# Reshaping a minibinder against the immunity protein CdiI

The surface this binder covers on CdiI, a ribonuclease toxin immunity protein from an unclassified Stenotrophomonas, combines exposed strands with loops bearing aromatic and acidic side chains. Every structure and binding effect described here comes from computation, not experiment.

Target: MYIQNKYLFEERPDTSNPAWIVKRYFDEVYDSGHFVHVVSLLAKRWGYTTDDVACHFPDHDSFFEEDRFEGVQFIVALPLPQPDEVVVSDAEFVAWLQESCRRYLLKHPSDEAEISEALGQLATWFIPER

Starting binder, 84 residues: MSVEEELEKIKKRFQKVAKEYANGGKYSSLSDLVFEKKDVVKELKELLDENPENEEVEEFWEKVKEARRIARYYPRAALLFLLD

Predicted starting complex, target first:
């Protein structure tokens, strides 16, 4: 039986760089086997959370203060003794999503049409800066 | 319908949503699942505002606020907290 590589980014995180949290998020999503589905959710600004990692989008109309932030929040919770997190801009989020998809397609080129359709959802809300 | 009966309906809606999350439903987190159906949180807040003296409604509102804080990091722990 052939064992498939479980990582898009890295097996060993460089925790001195907060970007490791974003890379871990997408590596966990990839390992879950639901990568394409999750891309479709994130591209619409629907958060996706597992027991280990989370991606949260702000909601400025929420009754809960912790939902009223700027950017996109990524969290690594388990198995850490304390969760670690980073908030990135919308532009940084889009760049990370696109890079994750690029790496995914190197391993799964037959999914190109599905990934393109999912990423097409970004156009409904994301306006690139000049 | 009494305040207590209305509160119990609201509690059951929260429990149903939390159970759907725990069973691997379409939605990815307790926060998104519960708060994309924002009418349940709004109904609870309206019940609280209409009955500020009711200790059971206030207690449940505080419990929902705490569950929201927990769910950001630990969605399954928030489920257990909300259900008892």
């Amino acid at each position: 039986m052939y064992i498939q590589n479980k990582y898009l980014f890295e097996e060993r995180p460089d925790t001195s760089n907060p970007a490791w949290i974003v890379k871990r998020y997408f590596d966990e999503v990839y390992d879950s086997g639901h990568f394409v589905h999750v891309v479709s959710l994130l591209a619409k600004r629907w958060g996706y959370t597992t027991d280990d990692v989370a991606c949260h989008f702000p909601d400025h109309d929420s009754f809960f203060e912790e939902d009223r932030f700027e950017g996109v929040q990524f969290i690594v919770a388990l198995p850490l003794p304390q969760p670690d997190e980073v908030v990135v801009s919308d532009a940084e989020f889009v760049a990370w999503l696109q890079e994750s998809c690029r790496r995914y397609l190197l391993k799964h080129p037959s999914d190109e049409a599905e990934i393109s359709e999912a990423l097409g959802q970004l156009a409904t809300w994301f306006i690139p800066e000049r | 319908m009494s305040v207590e009966e209305e509160l119990e309906k609201i509690k059951k809606r929260f429990q149903k949503v939390a159970k759907e999350y725990a069973n691997g439903g379409k939605y990815s987190s307790l926060s998104d699942l519960v708060f994309e159906k924002k009418d349940v949180v709004k109904e609870l807040k309206e019940l609280l505002d209409e009955n500020p003296e009711n200790e059971e409604v206030e207690e449940f509102w505080e419990k929902v606020k705490e569950a929201r804080r927990i769910a950001r990091y630990y969605p399954r722990a928030a489920l257990l907290f909300l259900l008892d």

Initially, binder helices 2 and 3 gather around target Phe63 and Phe64, binder Tyr73 and Tyr74 lie near target Pro83, and salt bridges reach target Asp51, Asp59 and Asp67. Each trial edits the working design, the best binder so far.

## Trial 1: K26S, L30P, S31N, R68K

Introduced together, these edits improve predicted binding. In the binder's strand, Ser26 now grazes target Tyr48. In the following loop, Asn31 brushes target His56, while position 30 stays out of contact. Lys68 in helix 3 preserves arginine's contact with target Phe64 and its salt bridge to Asp67. No single edit can be credited, and all four are carried forward.

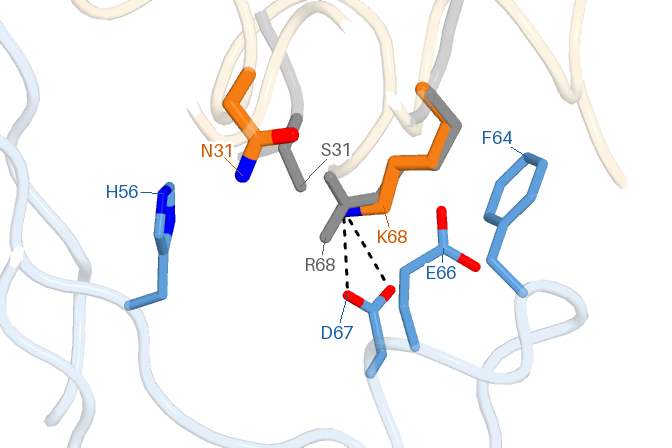
R68K and S31N near target His56, Phe64 and Asp67, with old side chains gray, new ones orange and target residues blue. The close-ups each come from a single predicted structure, whose polar contacts are dashed; the text counts only contacts that most of the models share.

## Trial 2: S28E, N31D, R72L

This variant's modelled binding is on par with the working design's. Strand residue Glu28 and loop residue Asp31 touch the target only lightly. In helix 3, Leu72 gives up arginine's salt bridge to target Asp67 and hydrogen bonds to Glu66 and Gln73. It still rests against His56 and Glu66 and keeps a backbone hydrogen bond to His56, suggesting the charge is dispensable. The edits are dropped.

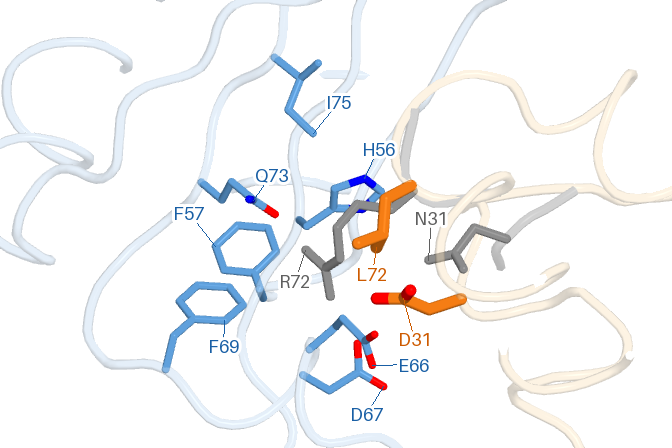
R72L and N31D near target His56, Glu66, Asp67 and Gln73.

## Trial 3: S28E

With S28E alone, predicted binding holds. Where serine skimmed target Tyr48 and Thr49, the longer glutamate hydrogen-bonds to His37 and lies against Leu41 and Tyr48. Burying part of a charged group may offset these gains. The edit is not kept.

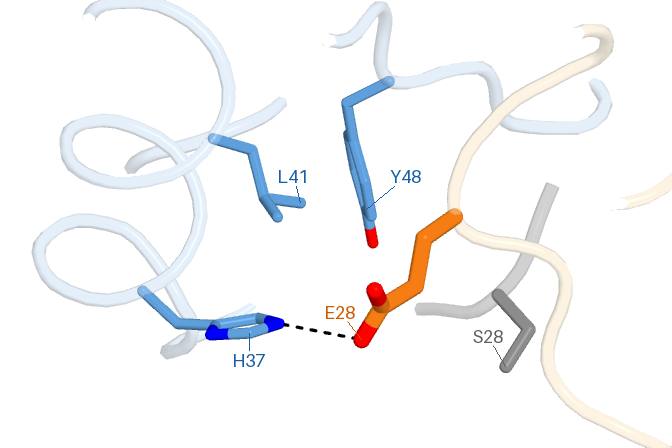
S28E beside target His37, Leu41 and Tyr48.

## Trial 4: N31D, K42N, Y73L, Y74M

These edits are predicted to leave a far poorer binder. The pose shifts, with Asp31 now brushing target Trp46. Asn42 in helix 2 retains little of lysine's contact with target Phe63. Leu73, ending helix 3, cannot make tyrosine's hydrogen bond to target Glu85, and loop residue Met74 abandons target Ala77, Leu78 and Pro83. Losing the broad rings is a plausible cause, though not an isolated one. All are discarded.

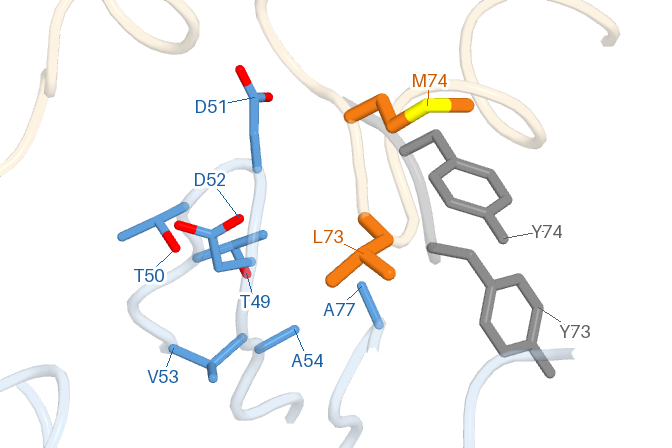
Y73L and Y74M near target Asp51, Val53 and Ala77.

## Trial 5: Y27N

In this binder, Y27N has no appreciable effect on computed binding. The strand's tyrosine leans on target His34 and Tyr48, whereas asparagine makes no lasting contact. The ring apparently contributes little, but Tyr27 stays.

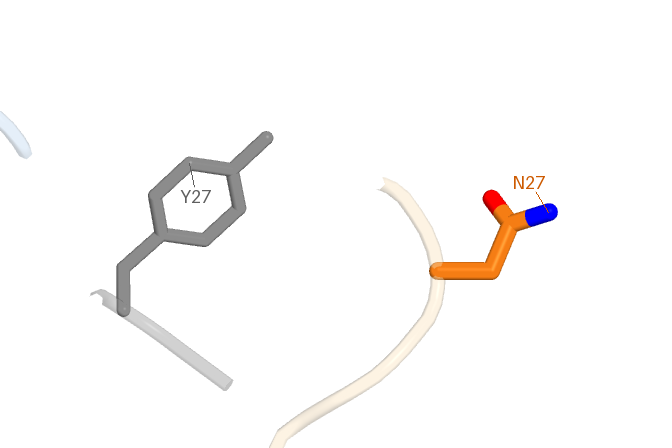
Y27N, with the old binder laid onto the new pose and no target residue close enough to draw.

## Trial 6: V41I, K68P

This variant's predicted binding is far weaker than the working design's. No reliable pose emerges, so its contacts are unknown. Val41 in helix 2 sat against target Phe63 and Phe64, where isoleucine might crowd. Proline lacks both lysine's charge and the backbone amide hydrogen a helix needs, so it may distort helix 3. Neither edit is kept.

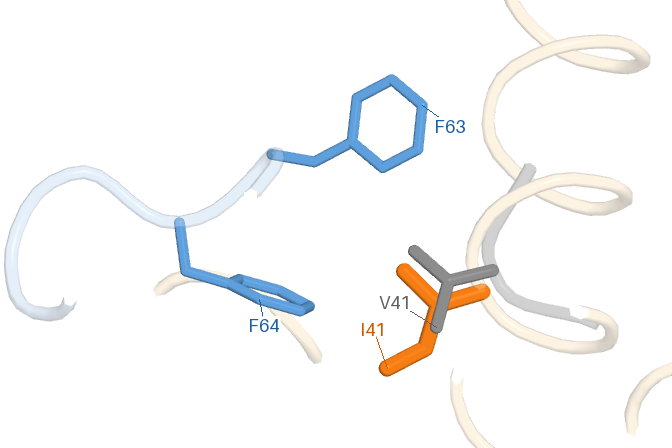
V41I beside target Phe63 and Phe64, with the variant laid onto the earlier design's pose.

## Trial 7: S29L, F35Y, K68V

With these edits, modelled binding worsens. Strand position 29 stays out of contact. Loop residue Tyr35 loses phenylalanine's hold on target Phe64, as does the binder's unedited Val64. Val68 still meets that ring but cannot pair with target Asp67. Looser packing and the missing salt bridge may both matter, and the set is dropped.

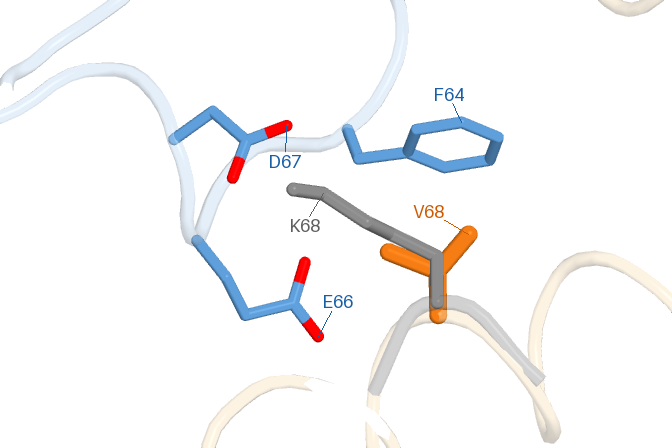
K68V near target Phe64, Glu66 and Asp67.

## Trial 8: R76I

R76I is predicted to leave the binder essentially unchanged. Arginine in helix 4 forms a salt bridge with target Asp51, which isoleucine merely grazes. Exposed ion pairs compete with water, which may explain the indifference. Arg76 remains.

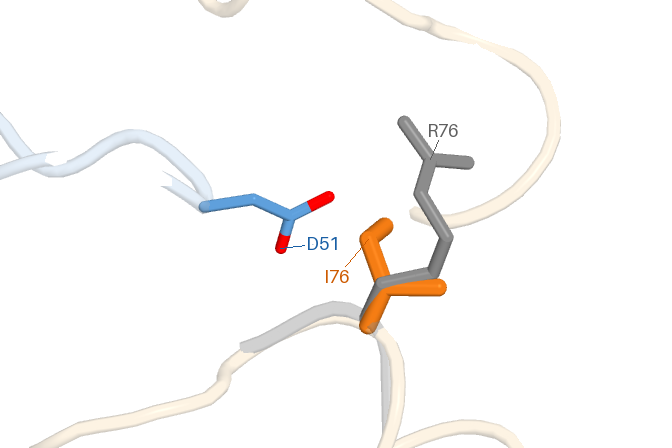
R76I beside target Asp51.

## Trial 9: D32S, K68P, Y73L

Introduced together, these edits severely impair predicted binding. The complex cannot be modelled with confidence. Loop residue Asp32 had no stable contact to lose, but Lys68 and Tyr73 tied helix 3 to target Asp67 and Glu85. Proline again threatens that helix, and leucine removes a hydrogen-bonding hydroxyl. None is carried forward.

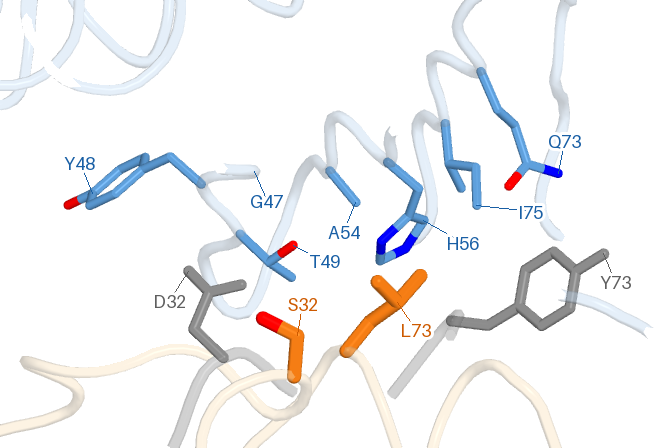
Y73L and D32S near target Tyr48, His56 and Ile75, with the variant laid onto the earlier design's pose.

## Trial 10: S29D

The S29D variant's computed binding matches the working design's. Aspartate reaches from the strand to target Thr49, where serine had no steady partner, but gains no salt bridge to reward its charge. Ser29 stays.

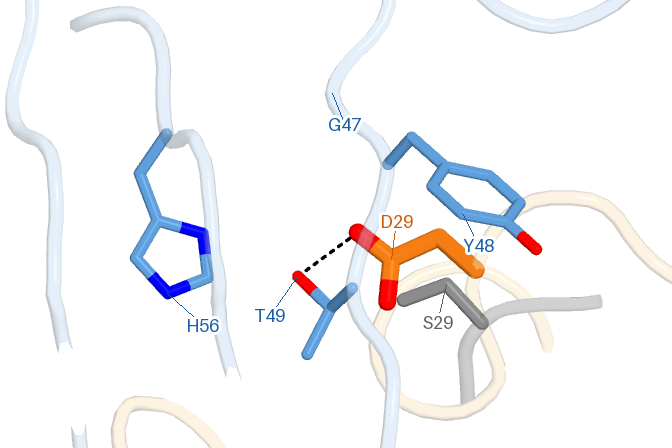
S29D near target Gly47, Tyr48 and Thr49.

## Trial 11: Q15E, S28E, R72M

With this trio, predicted binding improves. Position 15 in helix 1 remains out of contact. Glu28 now settles against target Trp46, as does binder Lys37. Met72 sheds arginine's side-chain polar bonds but keeps its packing against target His56 and Glu66 and the backbone hydrogen bond, while binder Arg69 also meets Glu66. Flexible methionine may suit this spot, although Leu72 made similar contacts without a gain. S28E alone was neutral, and credit remains unresolved. All three join the working design.

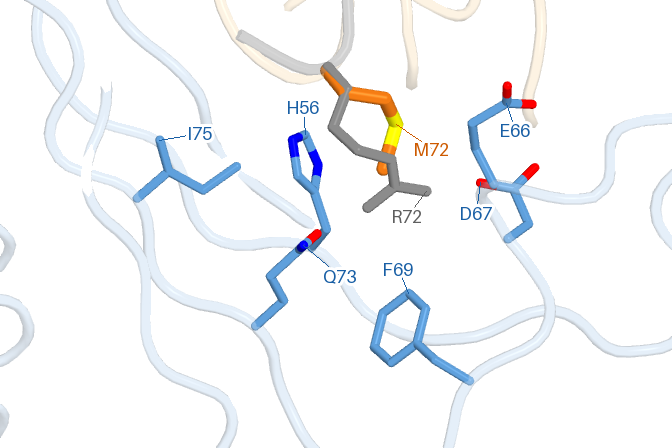
R72M near target His56, Glu66 and Asp67.

## Trial 12: K42Y, V64G, K65R, Y73W

These edits are predicted to make a much poorer binder. No trustworthy pose is found. The original residues at 42, 64 and 65 flanked target Phe63 and Phe64. Glycine removes a packing side chain and may loosen helix 3, while tryptophan may not reproduce Tyr73's hydrogen bond to target Glu85. The set is discarded.

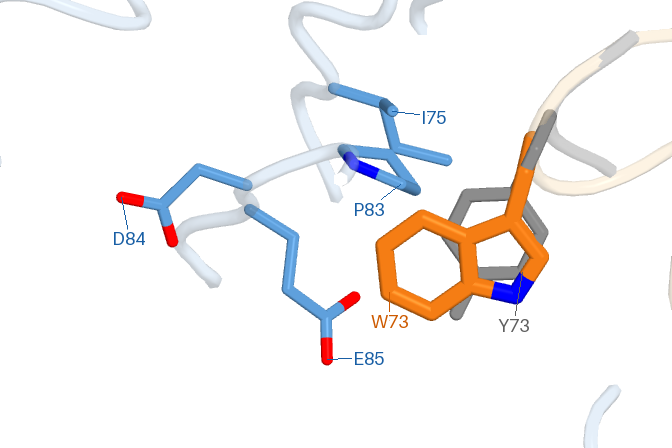
Y73W near target Ile75, Pro83 and Glu85.

## Trial 13: E36D, D39E

In this binder, the two acid swaps leave modelled binding unaffected. Neither original residue has a stable target contact. Loop residue Asp36 now approaches the like-charged target Asp67 at no evident cost, and Glu39 in helix 2 stays clear. Neither is kept.

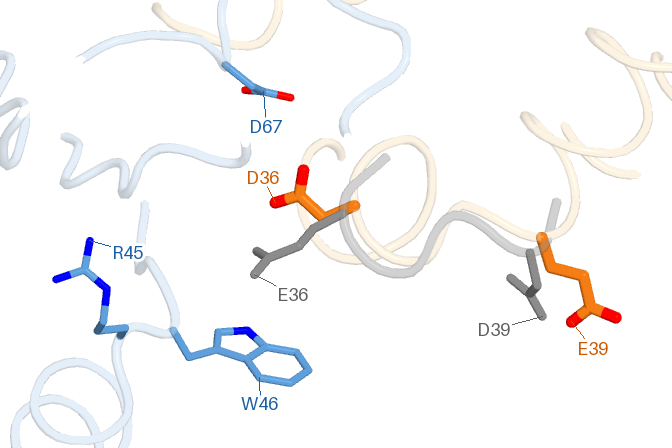
E36D and D39E near target Arg45, Trp46 and Asp67.

## Trial 14: E28F, R76K

This variant's predicted binding is level with the working design's. Phe28 loses glutamate's contact with target Trp46, and nearby binder contacts loosen. Lys76 touches target Asp51 without arginine's salt bridge. Both positions seem tolerant, and the edits are dropped.

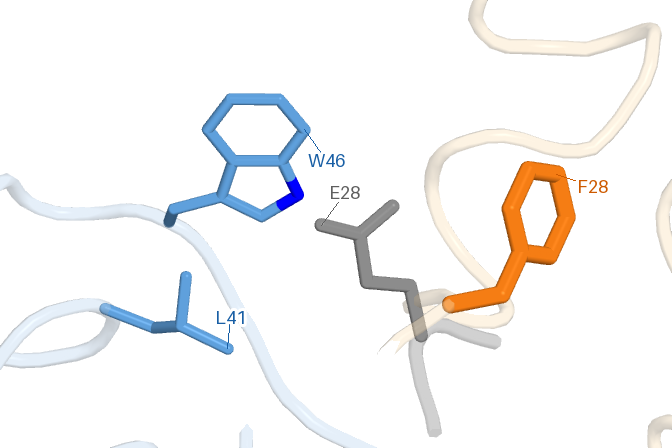
E28F near target Leu41 and Trp46.

## Trial 15: V34P, L80K

With this pair, computed binding improves. Neither loop position 34 nor helix 4 position 80 engages the target, before or after. The binder's strand resettles, however: Ser26 meets target Tyr48, Tyr27 forms a backbone hydrogen bond with Thr49, and Glu28 bonds to His37, while contacts with His34 and Trp46 fade. Proline may stiffen the loop that positions this strand, though its effect is not isolated. Both are carried forward.

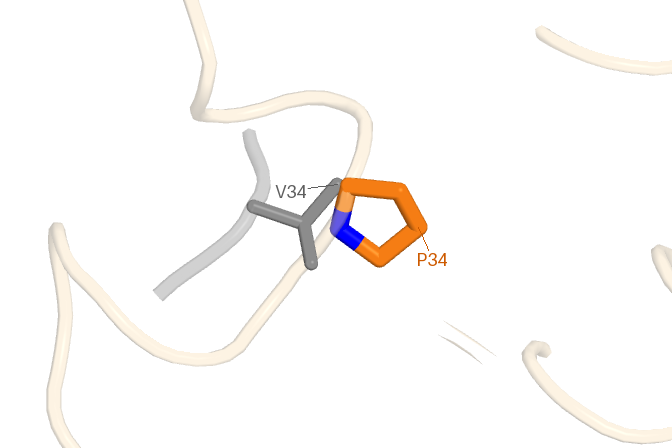
V34P, with no target residue close enough to draw.

## Trial 16: V17I

V17I is predicted to yield a better binder. Neither side chain reaches the target from helix 1, and binder Lys65 even loses contact with target Phe64, so contacts do not explain the gain. The extra carbon might improve packing within the binder. The edit is kept.

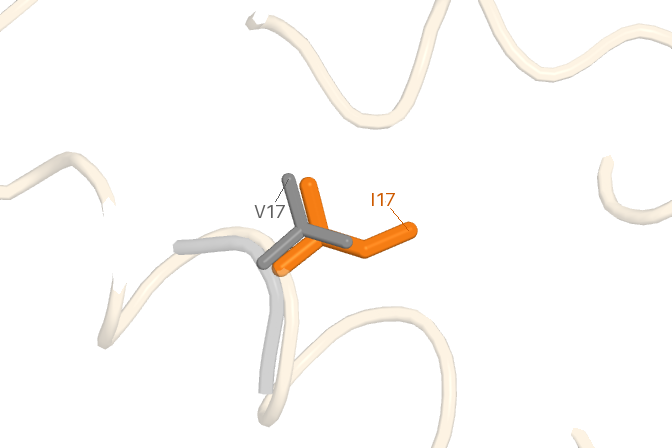
V17I, with no target residue close enough to draw.

## Trial 17: S26W, F35V, V64M

Introduced together, these edits sharply impair predicted binding. Trp26 adds target His37 to serine's contact with Tyr48, but the neighboring hydrogen bonds from binder Tyr27 and Glu28 disappear. Met64 still meets target Phe64, while the smaller Val35 loses it. A displaced strand and thinner aromatic packing could both contribute. The edits are discarded.

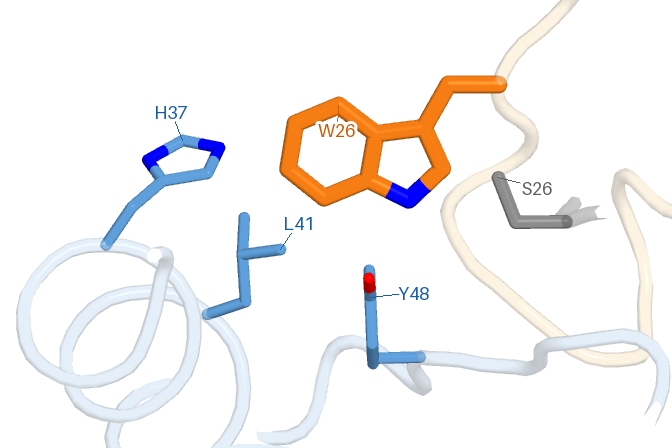
S26W near target His37, Leu41 and Tyr48, with the old binder laid onto the new pose.

## The final design

The best design comes from trial 16 and carries Q15E, V17I, K26S, S28E, L30P, S31N, V34P, R68K, R72M and L80K. Its predicted binding far exceeds the starting binder's, with a confidently modelled interface.

Final binder: MSVEEELEKIKKRFEKIAKEYANGGSYESPNDLPFEKKDVVKELKELLDENPENEEVEEFWEKVKEAKRIAMYYPRAALKFLLD

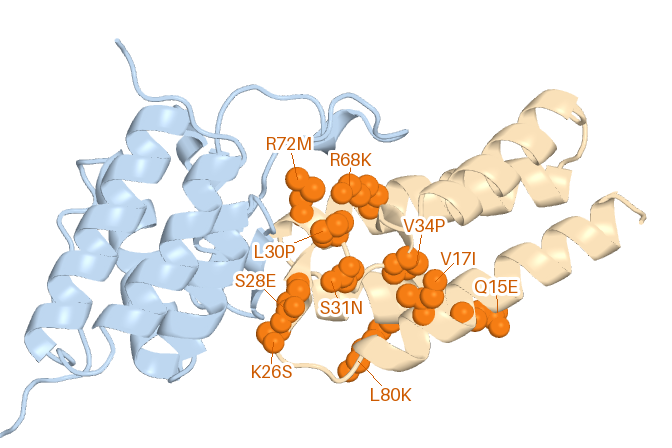
The final complex, with the target pale blue, the binder pale orange and side chains that differ from the start as orange spheres.

## What this target wants

The predictions favor nonpolar packing around target Phe63 and Phe64, supplied by binder Phe35, Val41, Trp61, Val64 and the long lysine chains at 42, 45 and 68. They favor a positive charge at 68 for target Asp67, and tyrosines at 73 and 74 around target Pro83, with the first hydrogen-bonding to Glu85. They also favor a strand paired with target Gly47 and Thr49, with a small residue at 26. Much of this evidence comes from combined edits.

Position 72 can lie against target His56 and Glu66 without a charge, and the side chains at 27, 28, 29 and 76 appear forgiving. Residues away from the interface, such as Ile17, can also improve predicted binding.

The predictions argue against combinations that put proline or glycine inside helix 3, replace the tyrosines at 73 and 74, or pull position 35 off target Phe64.